# Design review: a nanobody against a MarR family regulator

The target was a DNA-binding MarR family transcriptional regulator from Actinomycetota.

Target sequence: MRTISTTDLAHRLRPVLTRLARRMRQEATGDLTPTQIAALVTVVRFGPLTPSELASRERIQRPTATRVLGLFEERGLIERTADPSDRRSSLVSATDRAEALLAEVRDKKDAYLAQRLDTLTPADLATLEAAAEILERVLDE

Starting nanobody, numbered sequentially along the chain: QVQLQESGGGLVQPGGSLRLSCAASGTSFRYNAMGWYRQAPGKERELVASINPDGRAKYAESVEGRFTISRDNVKNTLYLQMNSLKPEDTAMYYCRDRILGSWGQGTQVTVSS

Predicted starting complex, target first:
């Protein structure tokens, strides 16, 4: 049994994972950039939240967060409510339209991947399932 | 791949209380915003309350002060405590994972004298 270097495995996995992620993004083409989609996911996941909280979570500057939220509001993807604790700021929450848009993006990516997986043997599918469980642990730690 | 199952609905008199539960399966519950929705006959499904993973909640104006949403991330269970129920609260109530878009099958709440 050959000993597998973690460095060698990382070198092999990185380009494969990068290329697969790129192909899934291409299948889910839409009006929003990947950075804007990430911000919208954050609003859906952690809303209601302030623009400052969005900026902090996405590690972007506050003017950038304000501009992105303006785009989302223009497209009906968020709504604002007054912050009871600070009248100069607002809380943003995702709308049903935002959830539908993100579901569409997810569905297109999943359809692409499922189609590619249909040509694999049951043994290969079981191996990928085990690999997915391992990767989930790696990402959680 | 989240499966959601609601329970706790029933018939109650005006002014009464009910507590709805939603059991979630899968590994994503504690990471995702969750919501309770309702649909009265002939009406569109509407958001009643939502809660993010950090516990921050939002309520529809019609239920604020009367309903409380909460979550137990250990048991993967979402709750809706409904107090001071009114006949207009009569509806089928649904649990939803707001990231994955999954819905439960619903539990009926009927408020009638």
């Amino acid at each position: 049994m050959r000993t597998i270097s973690t460095t060698d495995l990382a070198h092999r996995l990185r380009p494969v994972l990068t290329r697969l992620a790129r192909r899934m993004r291409q299948e889910a083409t839409g009006d929003l950039t990947p950075t804007q989609i990430a911000a919208l996911v954050t609003v859906v996941r952690f809303g209601p939240l302030t623009p400052s909280e969005l900026a902090s979570r996405e590690r972007i500057q506050r003017p950038t967060a304000t501009r992105v939220l303006g785009l989302f509001e223009e497209r009906g993807l968020i709504e604002r409510t007054a912050d009871p604790s600070d009248r100069r700021s607002s809380l943003v929450s995702a709308t049903d339209r935002a959830e539908a848009l993100l579901a569409e993006v997810r569905d297109k990516k999943d359809a692409y991947l499922a189609q590619r997986l249909d040509t694999l043997t049951p043994a290969d599918l079981a191996t990928l399932e085990a690999a997915a469980e391992i990767l989930e642990r790696v990402l959680d730690e | 791949q989240v499966q959601l199952q609601e329970s706790g609905g029933g018939l109650v008199q005006p002014g009464g209380s009910l507590r709805l539960s939603c059991a979630a399966s899968g590994t994503s519950f504690r990471y995702n915003a969750m919501g309770w929705y309702r649909q009265a006959p002939g009406k569109e499904r509407e958001l009643v309350a939502s809660i993010n993973p950090d516990g921050r909640a939002k309520y529809a104006e019609s239920v604020e002060g009367r309903f409380t949403i909460s979550r137990d991330n250990v048991k993967n269970t979402l709750y809706l405590q409904m107090n001071s129920l009114k006949p207009e609260d009569t509806a089928m109530y649904y649990c939803r994972d707001r990231i994955l878009g999954s819905w439960g099958q619903g539990t009926q709440v009927t408020v009638s004298s």

All structures and binding outcomes here were predicted by computation, and none was measured in an assay.

## CDR3 and the target helices

The first candidate carried I99L in CDR3. The starting nanobody had no reliable placement on the target, so the partners of its Ile99 were unknown. The mutation was predicted to improve binding, and the candidate became the parent. Leu99 lay against target Val44 and Arg45, while its backbone hydrogen-bonded to target Arg106. Leucine branches farther from the backbone than isoleucine, which may have suited this helical surface.

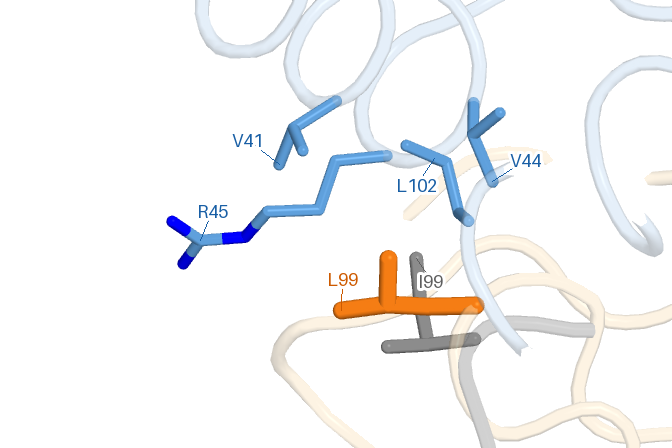
I99L, with the old side chain in gray, the new one in orange, and target Val41, Val44, Arg45 and Leu102 in blue. The close-ups each come from a single predicted structure, whose polar contacts are dashed; the discussion ignores those that don't recur across predictions.

G101Y replaced a CDR3 glycine that had no consistent target contact. Predicted affinity increased, and the mutation was kept. Tyr101 rested on target Ala103, probably covering surface that glycine could not reach. Elsewhere, binder Asn52 gained contact with target Pro48, while binder Tyr31 and Leu100 lost backbone hydrogen bonds to target Arg45 and Arg106, respectively.

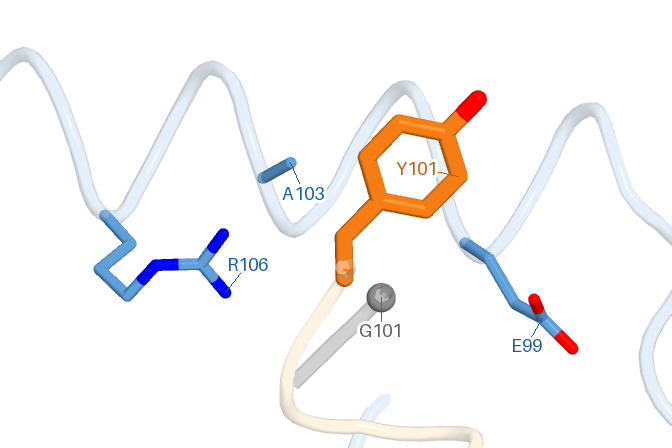
G101Y with target Glu99, Ala103 and Arg106.

## CDR1 and CDR2 around target Phe46 and Pro48

Y31K/N32T/N52G altered two loops. In CDR1, Tyr31 had grazed target Arg45 and Phe46, and Asn32 had hydrogen-bonded to that arginine. In CDR2, Asn52 had lain against target Gly47 and Pro48 and hydrogen-bonded to the backbone of Phe46 and Pro48. The calculation favored the combination, which became the parent. All three new residues touched the target only lightly, and binder Leu99 gained contact with target Val41. Glycine may have eased the fit against the target loop, but no single mutation could be credited.

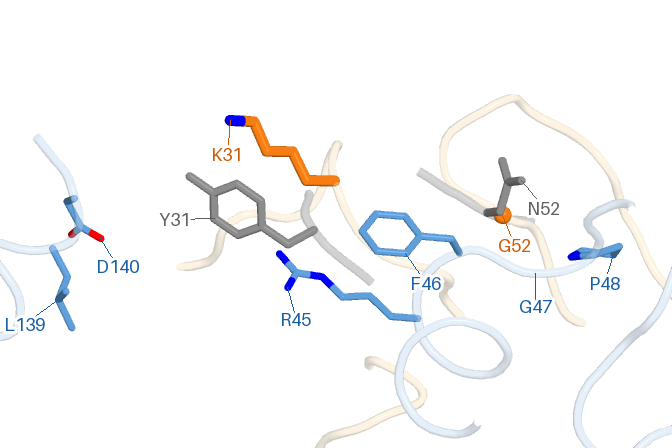
N52G and Y31K with target Arg45, Phe46, Gly47, Pro48, Leu139 and Asp140.

K58N removed a CDR2 lysine that had formed a salt bridge with target Glu79 and lain across Thr81 and Ser93 on the target's strands. Predicted affinity was lower, so the parent stood. Asn58 met target Pro48 instead, and the CDR1 contacts rearranged, with Ala33 losing its backbone hydrogen bond to target Arg45. Asparagine presumably lacked the reach and charge needed at the strands.

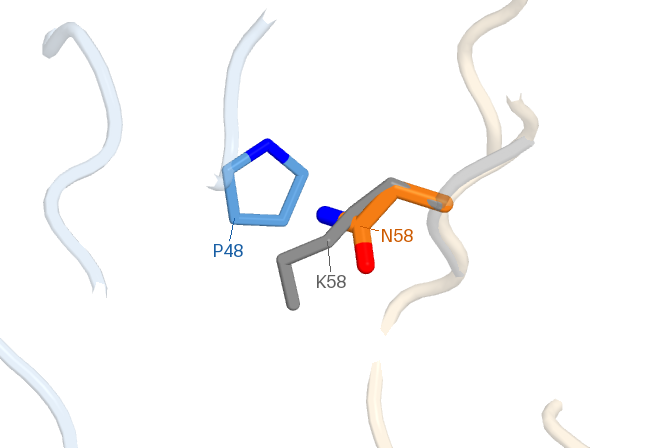
K58N with target Pro48, the old binder superimposed on the new pose.

S28I changed a CDR1 serine with no persistent target partner. Predicted affinity was essentially unchanged, and the mutation was not adopted. Ile28 found no partner either, suggesting that this position lay outside the interface.

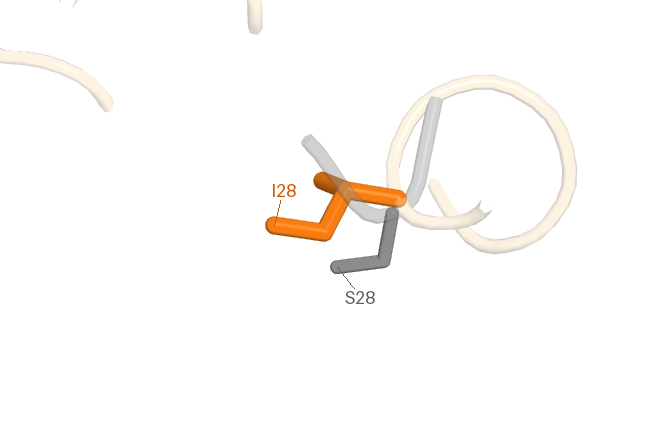
S28I, with no target residue near enough to draw.

In P53D, aspartate took the place of a CDR2 proline that had rested on target Phe46. This was predicted to impair binding severely and was discarded. The candidate could not be placed reliably, leaving no new contacts to interpret. A charge beside the aromatic ring and the loss of proline's rigidity were both plausible causes.

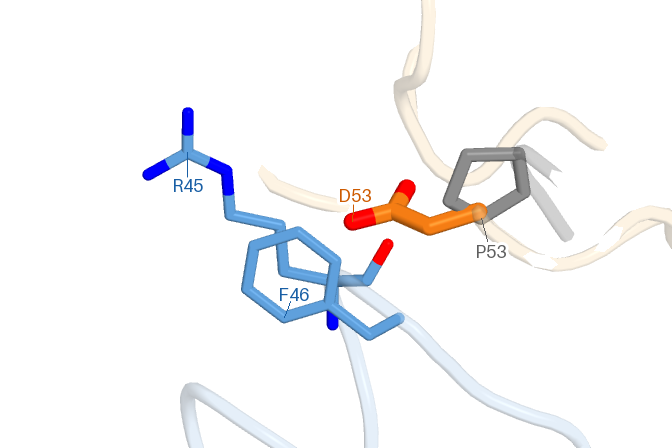
P53D superimposed on the parent's pose, with target Arg45 and Phe46.

## Around target Val44 and Glu99

R98A shortened a CDR3 arginine that had lain against target Glu99, formed a salt bridge with it, and hydrogen-bonded to the backbone of target Ala94. The calculation strongly disfavored the candidate, and arginine stayed. Ala98 only brushed target Val44 and Glu99. Binder Tyr37 also lost contact with Glu99, as did binder Lys58 with target Thr81 and Ser93, suggesting that Arg98 helped seat the wider interface.

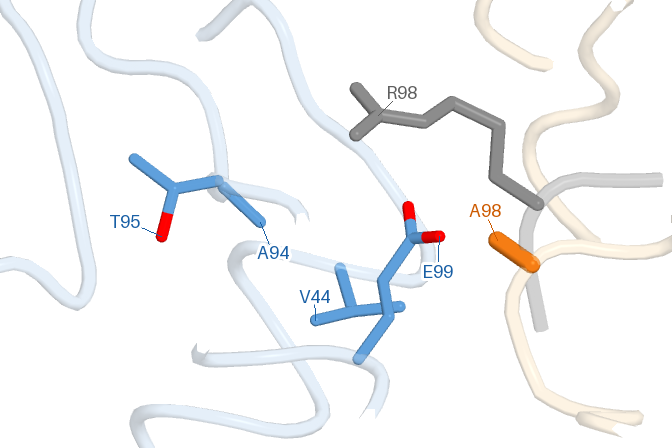
R98A with target Val44, Ala94, Thr95 and Glu99.

Next to it, L99A trimmed the leucine that had touched target Val41 and Val44 in the parent. Predicted affinity decreased, and leucine was retained. Ala99 contacted target Arg45 in place of the valines, and binder Arg98 no longer lay snugly against target Glu99. A methyl group was probably too small to cover the nonpolar patch.

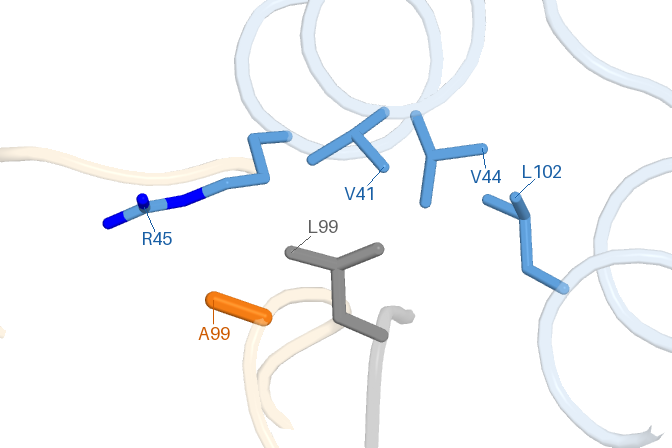
L99A with target Val41, Val44, Arg45 and Leu102.

G52M/A57Y/R98H combined CDR2 and CDR3 mutations. Binder Gly52 had skimmed target Gly47 and Pro48, binder Ala57 had grazed that proline, and binder Arg98 had held target Ala94 and Glu99. The set was predicted to diminish binding greatly and was dropped. No dependable pose emerged. Losing the arginine was a likely contributor, but its effect could not be separated from that of the added CDR2 bulk.

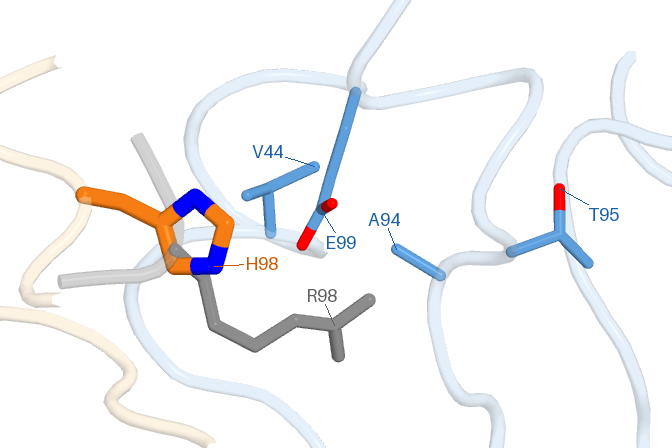
R98H with target Val44, Ala94, Thr95 and Glu99, the candidate superimposed on the parent's pose.

R98N put a neutral amide where arginine had engaged target Ala94 and Glu99. Predicted affinity was much lower, leaving the parent in place. Asn98 settled against target Val44 without either polar interaction. Binder Tyr37 again lost contact with target Glu99, and binder Lys58 loosened from target Glu79 and Thr81. Polarity alone apparently could not replace arginine's length and charge.

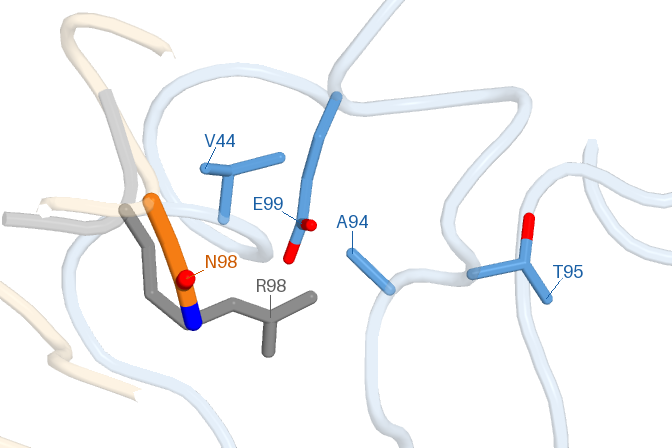
R98N with target Val44, Ala94, Thr95 and Glu99.

## CDR1 and CDR2 near target Arg45 and Glu53

T32S took a methyl group from a CDR1 threonine in light contact with target Arg45. The calculation showed no clear preference, so threonine remained. Ser32 touched the arginine just as lightly, implying that the methyl contributed little.

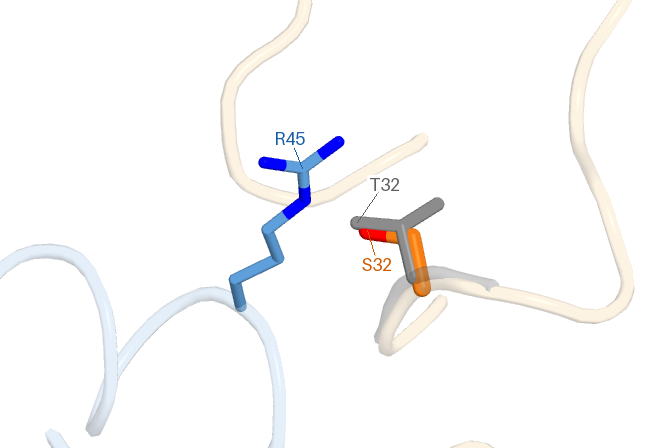
T32S with target Arg45.

R56E reversed the charge of a CDR2 arginine. That residue had formed a salt bridge with target Glu53, lain against target Pro48 and Leu91, and hydrogen-bonded to the proline's backbone. The mutation was predicted to impair binding and was not kept. Glu56 made no lasting contact, and the nanobody shifted, pairing its Arg30 with target Asp140 but losing the backbone bond from its Ala33 to target Arg45. Repulsion from Glu53 may have driven the move.

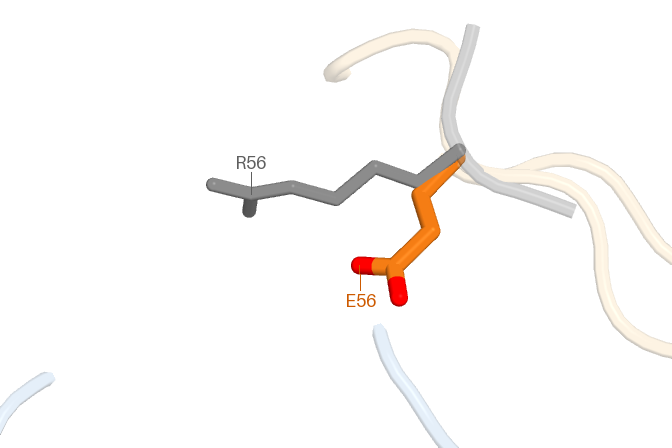
R56E, with the old binder superimposed on the new pose and no target residue near enough to draw.

## CDR3 along target Arg106

Y101Q exchanged the CDR3 tyrosine that had rested on target Ala103. Predicted affinity stayed about level, and the parent was retained. Gln101 contacted both target Ala103 and Arg106, so a sizeable side chain seemed sufficient here without an aromatic ring.

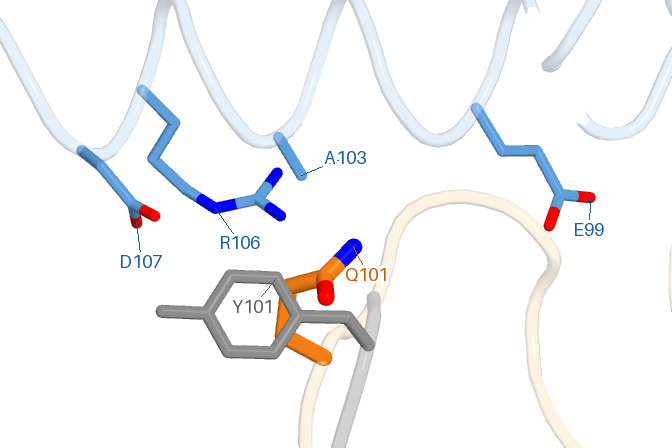
Y101Q with target Glu99, Ala103, Arg106 and Asp107.

L100G removed a CDR3 side chain that had no stable target contact. It was predicted to boost binding and was carried forward. The Gly100 backbone hydrogen-bonded to target Arg106. Binder Tyr101 gained a hydrogen bond to target Asp110, binder Leu99 reached target Leu102, and binder Lys31 formed a salt bridge with target Asp140. Close contacts with target Val41, Glu79 and Ala103 were lost in exchange. Glycine's flexibility probably let the loop settle better along the helix.

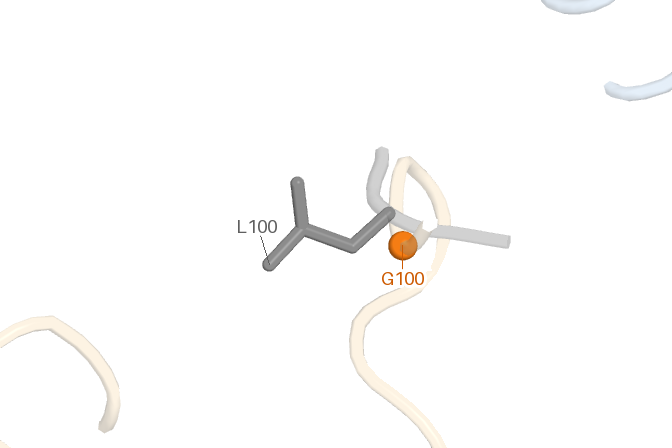
L100G, with no target residue near enough to draw.

## The target segment from Arg45 to Arg57

G52R introduced a long, charged side chain where the CDR2 glycine had skimmed target Gly47 and Pro48. Predicted affinity decreased sharply, and glycine stayed. Arg52 lay against target Phe46 and hydrogen-bonded to its backbone, but sat near the like charge of target Arg57. Binder Pro53 lost Phe46, and binder Arg56 lost its polar bonds to target Pro48 and Glu53. Crowding and repulsion likely outweighed the new contacts.

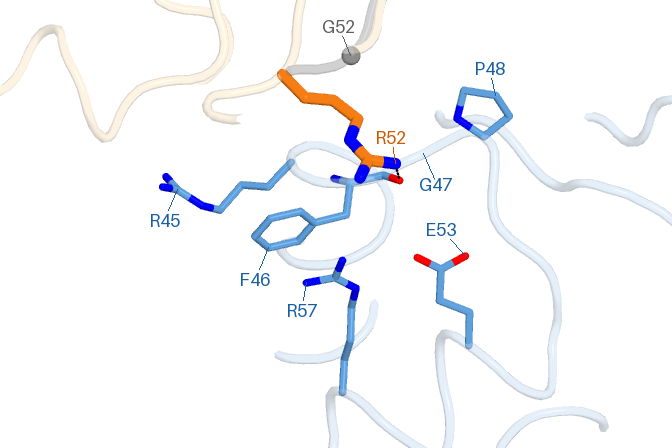
G52R with target Arg45, Phe46, Gly47, Pro48, Glu53 and Arg57.

R56D substituted a short acid for the CDR2 arginine that had engaged target Pro48, Glu53 and Leu91. It was heavily disfavored by the calculation and set aside. Asp56 still touched Pro48 and Leu91 but made neither the hydrogen bond nor the salt bridge, and binder Lys31 parted from target Asp140. Together with R56E, this suggested that negative charge was poorly tolerated near Glu53.

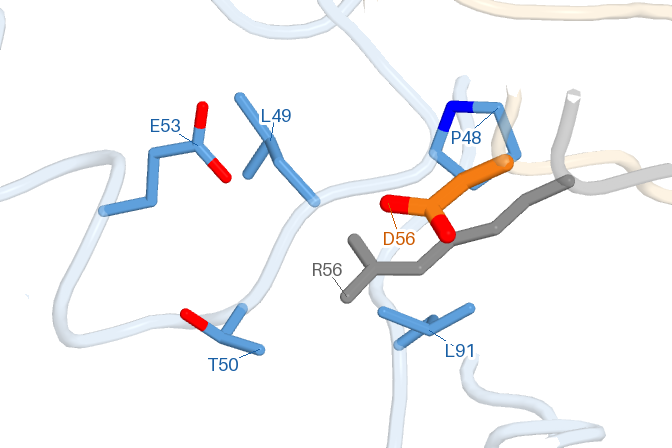
R56D with target Pro48, Leu49, Thr50, Glu53 and Leu91.

A33V/D54S/G100D spanned all three binder loops. Ala33 had nestled against target Arg45 with a hydrogen bond between their backbones, Asp54 had lacked a steady partner, and the Gly100 backbone had bonded to target Arg106. Predicted affinity was far lower, and the mutations were dropped. The candidate had no reliable pose. Crowding at binder position 33 or lost flexibility at 100 could have contributed, but neither was isolated.

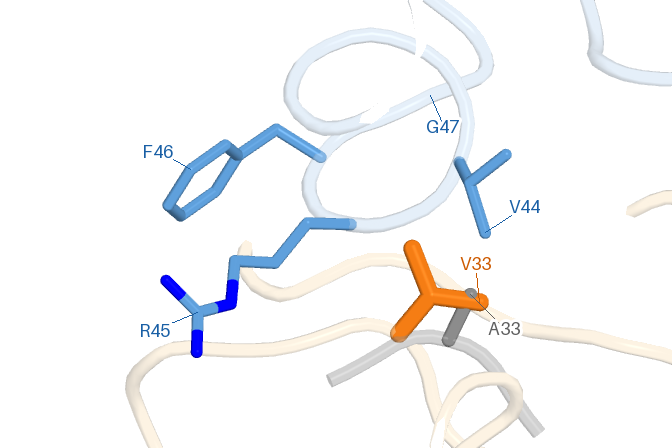
A33V with target Val44, Arg45, Phe46 and Gly47.

## The whole interface

The best design carried Y31K/N32T/N52G/I99L/L100G/G101Y. Its predicted affinity was far higher than that of the starting nanobody, and its interface was modelled with moderate confidence.

Final sequence: QVQLQESGGGLVQPGGSLRLSCAASGTSFRKTAMGWYRQAPGKERELVASIGPDGRAKYAESVEGRFTISRDNVKNTLYLQMNSLKPEDTAMYYCRDRLGYSWGQGTQVTVSS

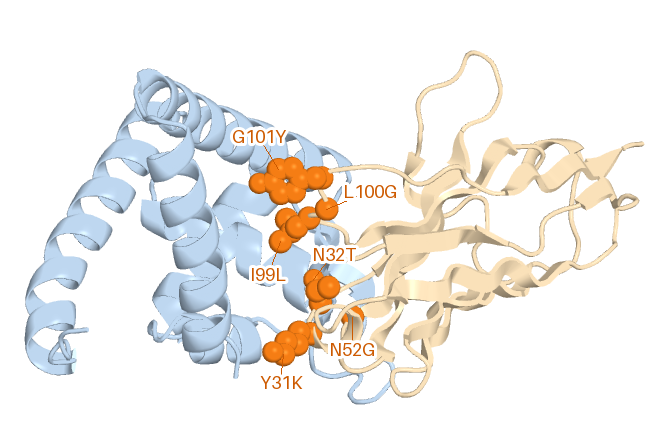
The final complex, with the target in pale blue, the binder in pale orange, and side chains that differ from the start as orange spheres.

The predictions favored long, positively charged binder side chains facing the target's acids: Arg98 at Glu99, Arg56 at Glu53 and Lys58 at Glu79. In the final model, binder Tyr37 and Arg96 also engaged target Glu99, and the backbone of binder Leu47 bonded to target Asp96, though these three binder positions were never varied.

On the target's nonpolar surfaces, the calculation preferred binder Leu99 to isoleucine or alanine near Val44, and binder Pro53 to aspartate against Phe46. Along the target's Arg106 helix, it favored a flexible Gly100 followed by a substantial side chain, with tyrosine and glutamine about equal. Small residues appeared to suit binder positions 33 and 52, although the evidence for Ala33 came only from a combined candidate. The mutations tried singly at binder positions 28 and 32 made little difference.

The predictions argued against acids at binder positions 53 and 56, shorter neutral residues at 58 and 98, and a bulky positive side chain at 52. Positive charge seemed most useful where it could reach an acidic partner without displacing its neighbors.